The target is a bacterial fosfomycin resistance thiol transferase of the FosX/FosE/FosI family.

Target sequence: MIESISHITLVTSDLSRMSAIVERVLDGREVYDSGDETFSLSRERFFVVGGQWIAVMEGESLPTRTYNHIAFKIPPEALEDYRRRIEALGLEFRESRPRVEGEGASLYFYDHDNHLFELHTGTLEERLERYRQGTKG

Starting minibinder sequence: MSLEEKLAERLEENTDLKVKNLTQYLSNIFEVDLEDEDGEEVASVFVEMYGGGYDQAMLQAPNLSEEEKDQLWDISEEFLEEEEALRNV

The two are predicted to dock like this:
């Protein structure tokens, strides 16, 4: 039986720059750094983001952008603060404008390794309830 | 015409911008990149059409004025409303 996601691994061409994104945008807390002469054949750092283990390893970036992404849940009232954090790092981002008051909003951004991240204010339950209403319409 | 081609046509017809590139991730998830008269990319409109009230447009246009961004938002939302109406008829 699958219990949970153990970790997610992201490969970056610039460990320090990726670490800044994880820490400054995603509220990641570094809990391990392999350093130069440690237990790993590859340079790596581990972070905890909202209780989730994210492993960042040094290597080649993804060759292109895709729609594959990781979405992190944020409170609706924090959306503006996260947008400013993304902007402060000079990252390209895409912002939704909710079409109905109280609907979830999203911020999408690509890092420098072509990983796509989403910050989302809605829940699965809200999405499914809206879908049920839409199909009755 | 594909959904991204329809949106691209609407954007070109209702603004001074030109379509620079179209990217289709899925038939219902796509992006239209827009350039100004000098050929500089100035905006991208990213669209997700999940249905069920979750059709949305997302804008990347950091160097456009709020009025210019609002224009792009309005055009994109009108596009979504039209496509949603077609699916419900």
């Amino acid at each position: 039986m699958i219990e949970s996601i153990s970790h997610i691994t992201l490969v970056t061409s610039d460990l320090s720059r990726m670490s800044a994104i994880v820490e400054r945008v995603l509220d990641g807390r570094e809990v391990y750094d392999s350093g130069d002469e440690t237990f790993s054949l590859s340079r790596e750092r581990f972070f905890v983001v909202g209780g989730q283990w994210i492993a960042v390893m040094e290597g080649e970036s993804l060759p292109t952008r895709t729609y594959n992404h990781i979405a992190f849940k944020i409170p609706p009232e924090a959306l503006e603060d996260y947008r400013r954090r993304i902007e402060a790092l000079g990252l390209e981002f895409r912002e939704s404008r909710p079409r109905v008051e109280g609907e979830g909003a999203s911020l999408y951004f690509y890092d420098h390794d072509n990983h796509l991240f989403e910050l989302h204010t809605g829940t699965l339950e809200e999405r499914l309830e809206r879908y049920r209403q839409g199909t009755k319409g | 015409m594909s959904l991204e081609e329809k949106l691209a046509e609407r954007l070109e017809e209702n603004t001074d911008l030109k379509v620079k590139n179209l990217t289709q991730y899925l038939s219902n998830i796509f992006e239209v990149d827009l350039e100004d008269e000098d050929g500089e990319e100035v905006a991208s409109v990213f669209v997700e059409m999940y249905g069920g009230g979750y059709d949305q447009a997302m804008l990347q246009a950091p160097n456009l004025s709020e009025e210019e961004k609002d224009q792009l938002w309005d055009i994109s939302e009108e596009f979504l409303e039209e496509e949603e109406a077609l699916r419900n008829v």

Every structure and outcome described here is computed, and none has been measured.

The first step is W73Q, in the binder's second helix, where Trp73 lies against the target's Glu95, Ser96 and Arg97. Given this mutation, the binder is predicted to bind worse. Gln73 reaches only Arg97, which suggests that the broad indole ring covers this loop in a way a slim amide cannot. The starting design remains the parent sequence, the one on which each new variant is built.

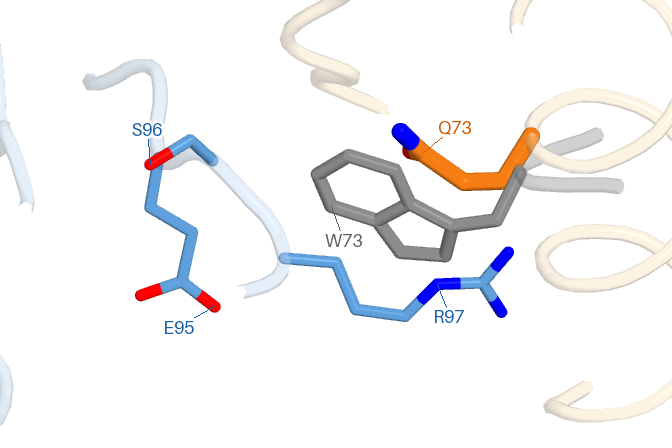
W73Q beside the target's Glu95, Ser96 and Arg97, with the old side chain in gray, the new one in orange and target residues in blue. Dashes in these pictures mark polar contacts in a single prediction; the description keeps to bonds found in a majority of the models.

E48R changes the binder's third strand, where Glu48 rests against the target's Tyr67 and Tyr108 and hydrogen-bonds to both. With it in place, predicted binding is far weaker than for the parent sequence, and the mutation is dropped. No reliable bound arrangement emerges. A long, positive arginine is probably a poor substitute for a carboxylate that accepts hydrogen bonds from tyrosine hydroxyls.

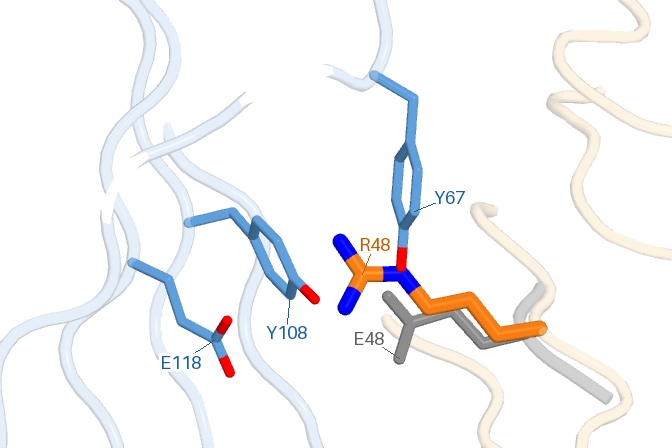
E48R laid onto the parent's pose, near the target's Tyr67, Tyr108 and Glu118.

Next comes F46L+E77D. The binder's Phe46, in the third strand, touches the target's Tyr67 and Arg94, while Glu77, in the second helix, forms a salt bridge with Arg97. When the pair is introduced, the modelled complex is about as tight as before, so the parent stays. Leu46 keeps only Arg94, Asp77 preserves the salt bridge, and the binder's Ser44 gains a hydrogen bond to Arg94. Small losses and gains may cancel.

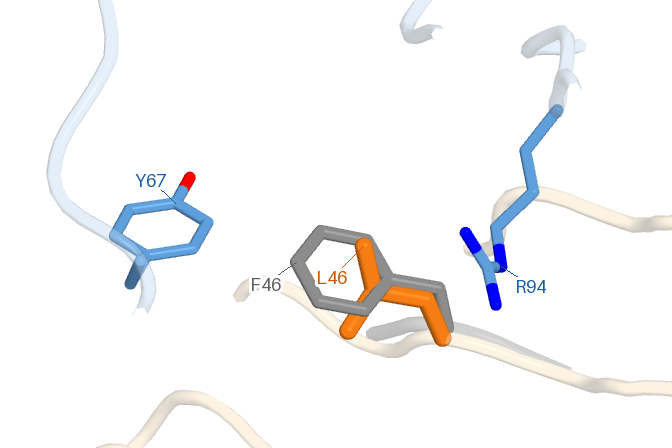
F46L with the target's Tyr67 and Arg94.

E31D+Q60P alters the binder's Glu31, a second-strand residue salt-bridged to the target's Arg94, and Gln60, a fourth-strand residue lying against Glu92 and Phe93. Once this variant is made, the binder is predicted to bind much more loosely, and it is discarded. Its placement on the target becomes uncertain. Aspartate may fall short of Arg94, or proline may distort the strand next to the binder's Leu59, whose backbone pairs with the target's Glu95.

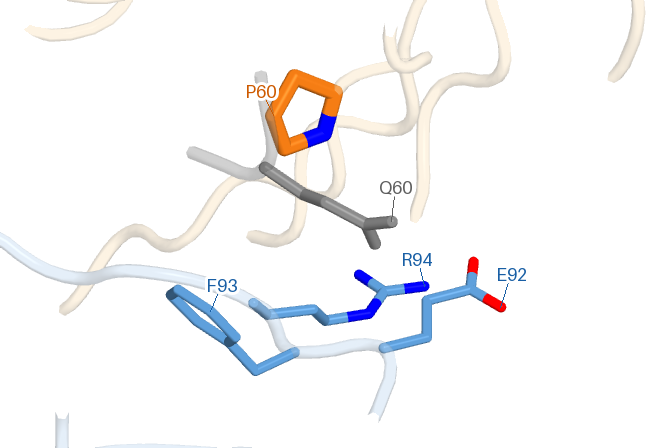
Q60P with the target's Glu92, Phe93 and Arg94.

E48D shortens the binder's acid that hydrogen-bonds to the target's Tyr67 and Tyr108. Given this mutation, the binder is expected to bind about as well as before, and the parent is retained. Asp48 holds Tyr67 but lets go of Tyr108, and the salt bridge from the binder's Asp74 to Arg97 also disappears. Keeping an acid bonded to Tyr67 seems sufficient in this background.

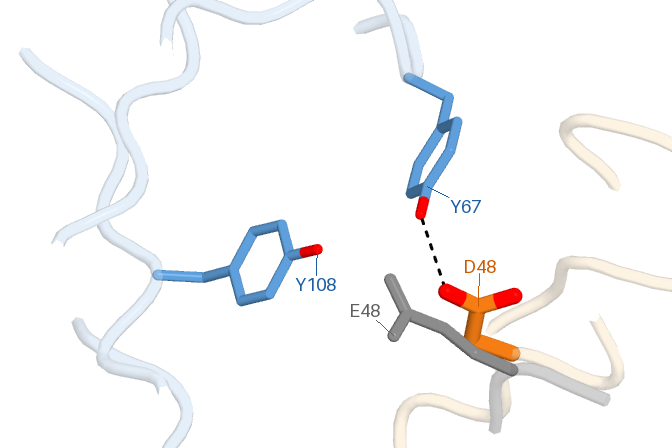
E48D with the target's Tyr67 and Tyr108.

I29M replaces a second-strand isoleucine of the binder that leans on the target's Tyr67. With methionine in place, binding is expected to be far weaker, and the mutation is set aside. The complex can no longer be modelled with confidence. Both residues are hydrophobic, so shape may be what matters: isoleucine branches close to the backbone, which favors a strand and gives Tyr67 a firm surface.

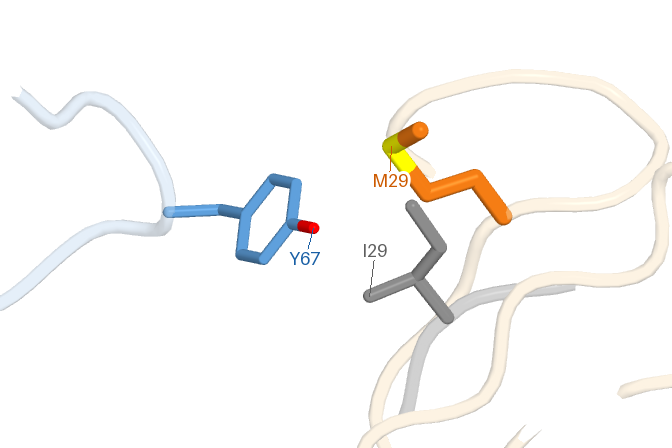
I29M with the target's Tyr67.

W73V removes the binder's indole from the target's Glu95, Ser96 and Arg97. When it is introduced, the predicted complex is much weaker, so Trp73 stays. There is no dependable bound structure to inspect. Valine is short and poorly suited to helices, and together with the glutamine result this suggests that the site needs reach and area, beyond mere hydrophobicity.

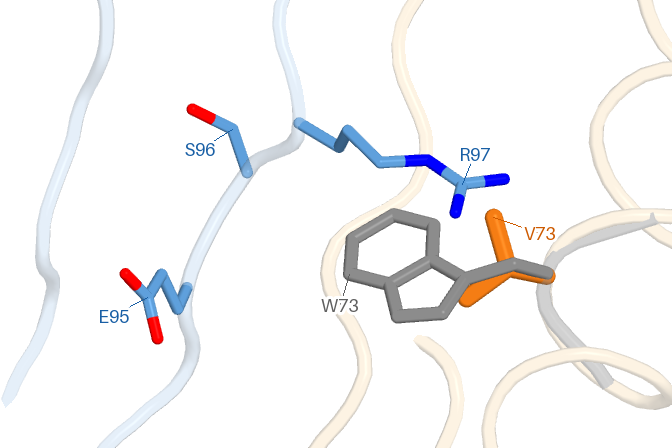
W73V laid onto the parent's pose, beside the target's Glu95, Ser96 and Arg97.

Y54L lies in the binder's fourth strand, where Tyr54 sits against Arg127, Arg130 and Tyr131 on a target helix. Once the change is made, the binder is predicted to bind much as before, and the parent is kept. Leu54 touches the same residues, so an aromatic ring appears unnecessary here.

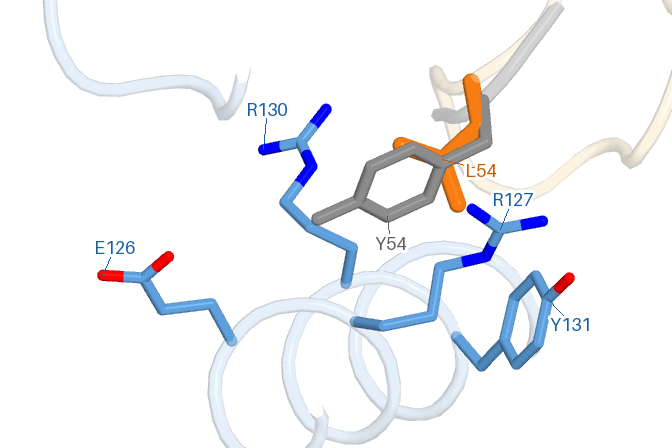
Y54L with the target's Glu126, Arg127, Arg130 and Tyr131.

F46M+Y54S replaces the binder's Phe46, which meets the target's Tyr67 and Arg94, and Tyr54, which meets Arg127, Arg130 and Tyr131. Given both mutations, the binder is expected to bind about the same, leaving the parent unchanged. Met46 maintains both partners, whereas Ser54 only grazes the helix. Unless methionine makes up for a loss, the side chain at position 54 contributes little.

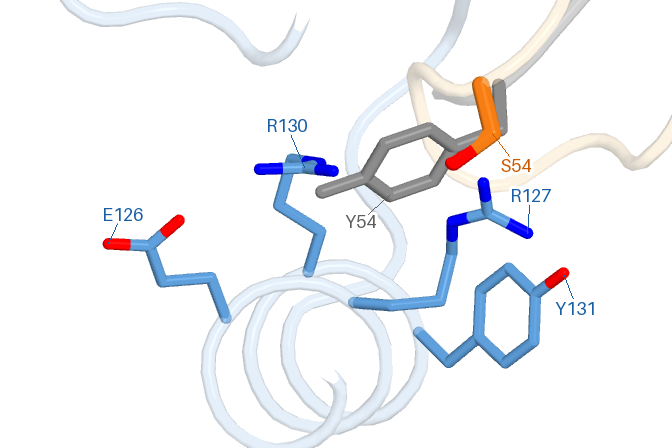
Y54S with the target's Glu126, Arg127, Arg130 and Tyr131.

E48Y puts an aromatic ring where the binder's glutamate hydrogen-bonds to the target's Tyr67 and Tyr108. With it in place, computed binding is far weaker, and the variant is abandoned. It finds no convincing position on the target. Tyrosine can form hydrogen bonds too, but it is neutral and probably too bulky for this spot.

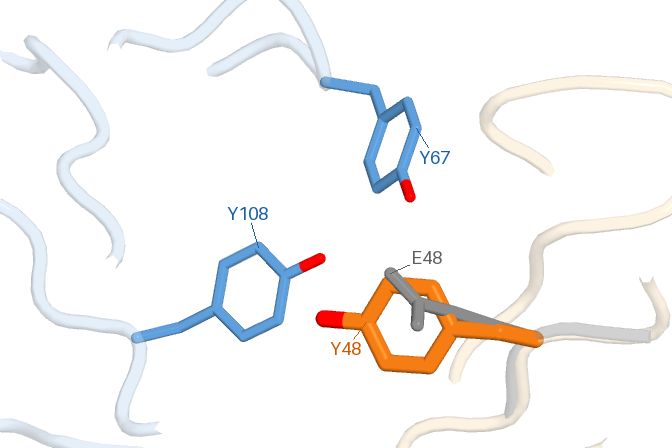
E48Y laid onto the parent's pose, with the target's Tyr67 and Tyr108.

E48K+Q60M changes the binder's Glu48, partner of the target's Tyr67 and Tyr108, along with Gln60, which rests on Glu92 and Phe93. When the two are introduced, the complex is predicted to be much weaker, and neither is kept. The bound geometry is too uncertain to read. Lysine reverses the charge just as arginine does, making it the likelier cause, although this step cannot separate the mutations.

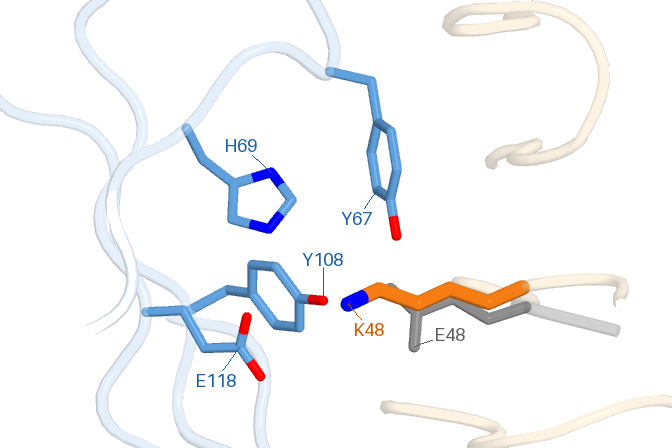
E48K laid onto the parent's pose, near the target's Tyr67, His69, Tyr108 and Glu118.

I29L+L80F involves the binder's Ile29, against the target's Tyr67, and Leu80, a second-helix residue that just brushes Arg99. Once this variant is made, the binder is expected to bind far more loosely, so the parent stands. No trustworthy complex results. Leucine, like methionine, lacks isoleucine's branch near the backbone, but the larger Phe80 could equally disturb the binder's own packing.

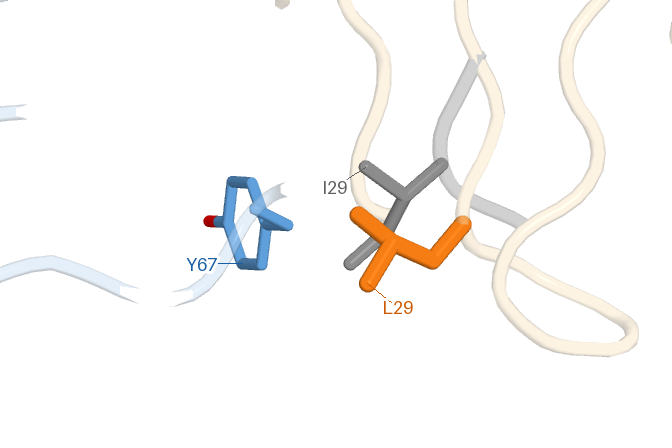
I29L with the target's Tyr67.

D55Y sits in the binder's fourth strand, where Asp55 engages the target's Arg99 through a backbone hydrogen bond. Given this mutation, the binder is predicted to bind better, and the variant becomes the parent sequence. Tyr55 keeps the backbone bond while adding side-chain hydrogen bonding and packing with Arg99. The binder's Tyr54 also trades contact with Arg130 for a hydrogen bond to Arg127. Aspartate looks like the natural match for arginine, but it makes no salt bridge here, and tyrosine plausibly does more by offering both a flat surface and a hydroxyl.

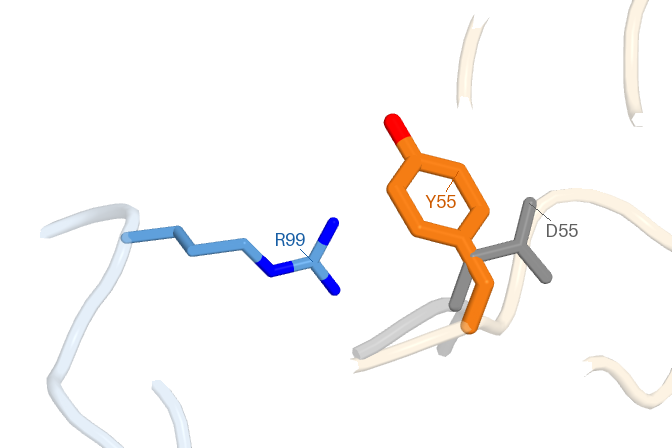
D55Y with the target's Arg99.

E48P+Y54F removes the binder's carboxylate from the target's Tyr67 and Tyr108, and the Tyr54 hydroxyl from beside Arg127. With both in place, predicted binding is far weaker than for the new parent, and they are dropped. The binder has no well-defined docking position. Since position 54 accepts leucine and serine in the starting design, suspicion falls on proline, which both eliminates the acid and interrupts a strand.

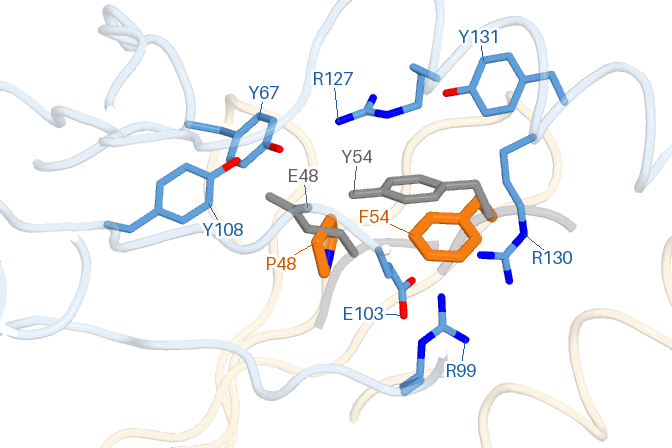
Y54F and E48P laid onto the parent's pose, with the target's Tyr67, Arg99, Tyr108, Arg127, Arg130 and Tyr131.

E48D+L59M shortens the binder's acid facing the target's Tyr67 and Tyr108 and replaces fourth-strand Leu59, whose backbone hydrogen-bonds to that of Glu95. When they are introduced, the modelled complex is much weaker, and the parent is retained. No credible binding mode remains. E48D alone is tolerated in the starting design, so Met59 may unsettle the strand, but the combination or the Tyr55 background could also be responsible.

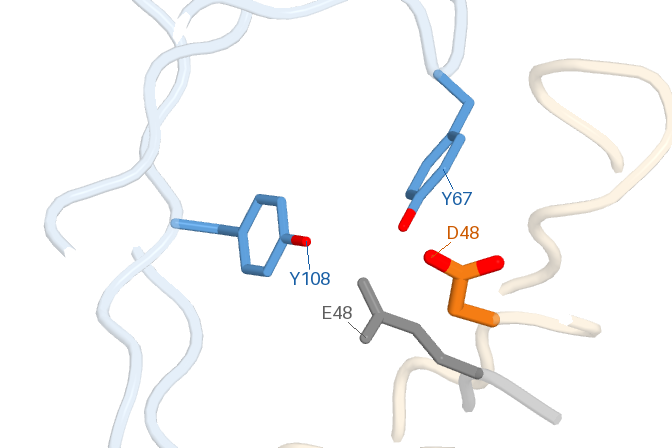
E48D laid onto the parent's pose, with the target's Tyr67 and Tyr108.

Y25F+M58A changes the binder's first-strand Tyr25, against the target's Thr66 and Tyr67, and fourth-strand Met58, which touches Arg94, Glu95, Ser96, Ser106 and Tyr108. Once this variant is made, the binder is predicted to bind more tightly, and both mutations join D55Y in the parent sequence. Phe25 keeps its partners. Ala58 gives up Ser106 and Tyr108, while the binder's Gln56 now nestles against Ser96. A smaller residue may let the strand settle closer, or losing the hydroxyl may ease burial of ring 25; neither mutation is tested alone.

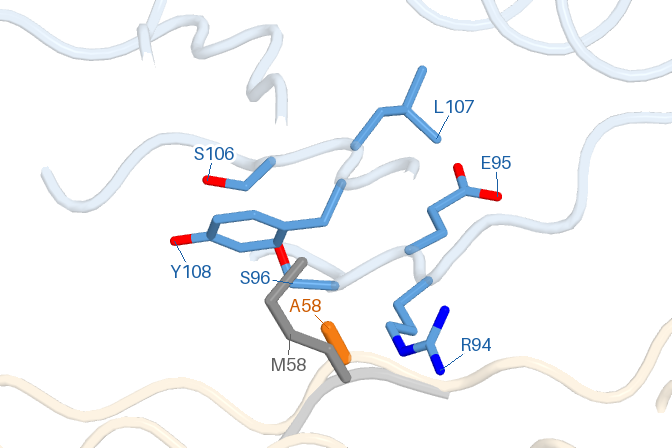
M58A with the target's Arg94, Glu95, Ser96, Ser106, Leu107 and Tyr108.

Q56E puts a charge on the binder's fourth-strand Gln56, which hydrogen-bonds to the target's Ser96 and Ser106. Given this mutation, the binder is expected to bind much worse, so glutamine stays. Glu56 bonds to Tyr108 instead and lies close to the target's Glu118. The binder's Glu48 also loses its packing with Tyr108, and Tyr55 its backbone bond to Arg99. Repulsion between the acids, along with loss of the amide's hydrogen-bond donor, probably disrupts this region.

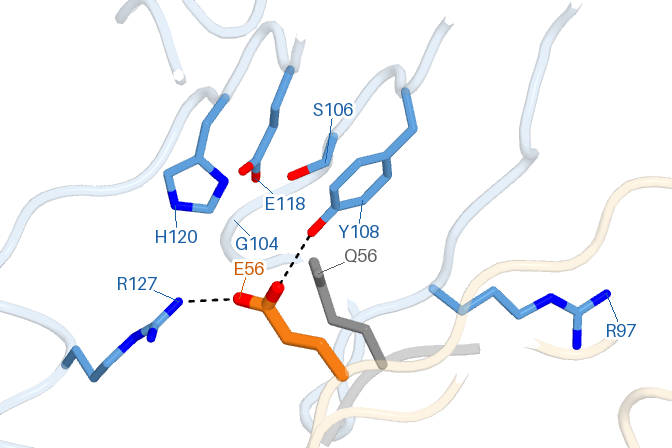
Q56E with the target's Ser106, Tyr108, Glu118 and His120.

Q60E makes the same exchange at the binder's Gln60, which now lies along the target's Glu92, Phe93 and Arg94, hydrogen-bonding to Arg94 and the Phe93 backbone. With it in place, computed binding is far weaker, and the mutation is discarded. Glu60 still touches Phe93 and Arg94 but loses those bonds and sits near Glu92. Elsewhere, the binder's Trp73 gains contact with Ser96, while Gly53 loses a backbone bond to Arg130. Repulsion from Glu92 seems to outweigh any attraction to Arg94.

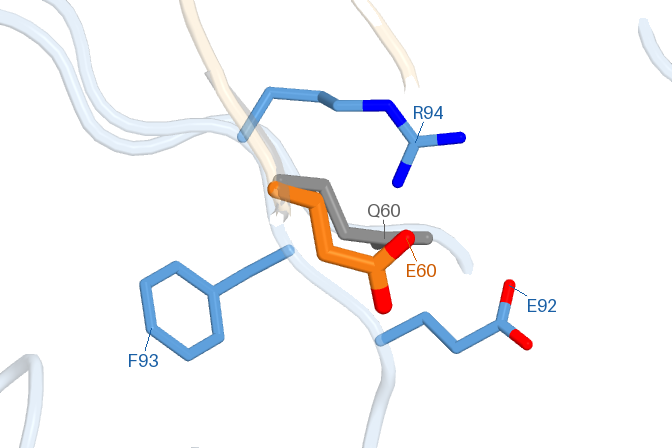
Q60E with the target's Glu92, Phe93 and Arg94.

Q60M+V89Q replaces that same binder glutamine, bonded to the target's Phe93 and Arg94, and the terminal Val89, which has no lasting contact with the target. When the pair is introduced, the predicted complex is essentially no different, and the parent is kept. Met60 lies along Glu92, Phe93 and Arg94 without hydrogen bonds, and Gln89 makes no stable contact either. The bonds at position 60 thus appear dispensable, which points to charge as the trouble with glutamate.

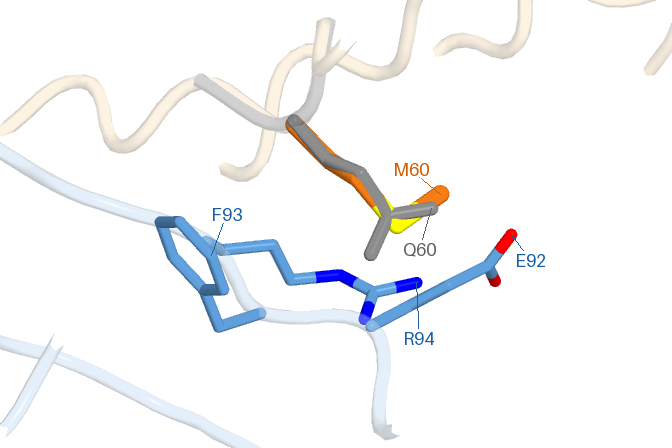
Q60M with the target's Glu92, Phe93 and Arg94.

The best design overall carries Y25F+D55Y+M58A. It is predicted to bind far better than the starting design, and its interface is modelled with confidence.

Final sequence: MSLEEKLAERLEENTDLKVKNLTQFLSNIFEVDLEDEDGEEVASVFVEMYGGGYYQAALQAPNLSEEEKDQLWDISEEFLEEEEALRNV

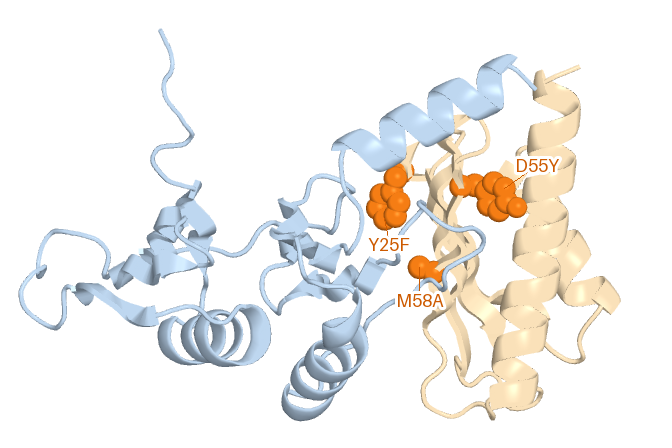
The whole final complex, with the target in pale blue, the binder in pale orange and the side chains that differ from the start as orange spheres.

Against this target, the predictions favor a binder that surrounds Tyr67 and follows the loop from Glu92 to Arg99. Around the target's Tyr67 and Tyr108, they favor an acid at binder position 48, with glutamate the safer choice, supported by isoleucine at 29 and hydrophobic residues at 25 and 46. Along the loop, they favor tyrosine at 55 for Arg99, glutamine at 56 for Ser96 and Ser106, and tryptophan at 73 over Arg97. Alanine at 58 is favored together with phenylalanine at 25, and position 60 suits an uncharged glutamine or methionine.

The modelled interface also retains the backbone pairing of binder Leu59 with the target's Glu95, and salt bridges from binder Glu31 to Arg94 and from Asp70, Asp74 and Glu77 to Arg97, though their individual worth is not isolated. Binder positions 46 and 54 appear forgiving. The predictions argue against basic or bulky residues at 48, smaller ones at 73, methionine at 29 and, less certainly, proline in the contacting strands. They also argue against acids at 56 and 60, where the target, for all its arginines, presents glutamates of its own.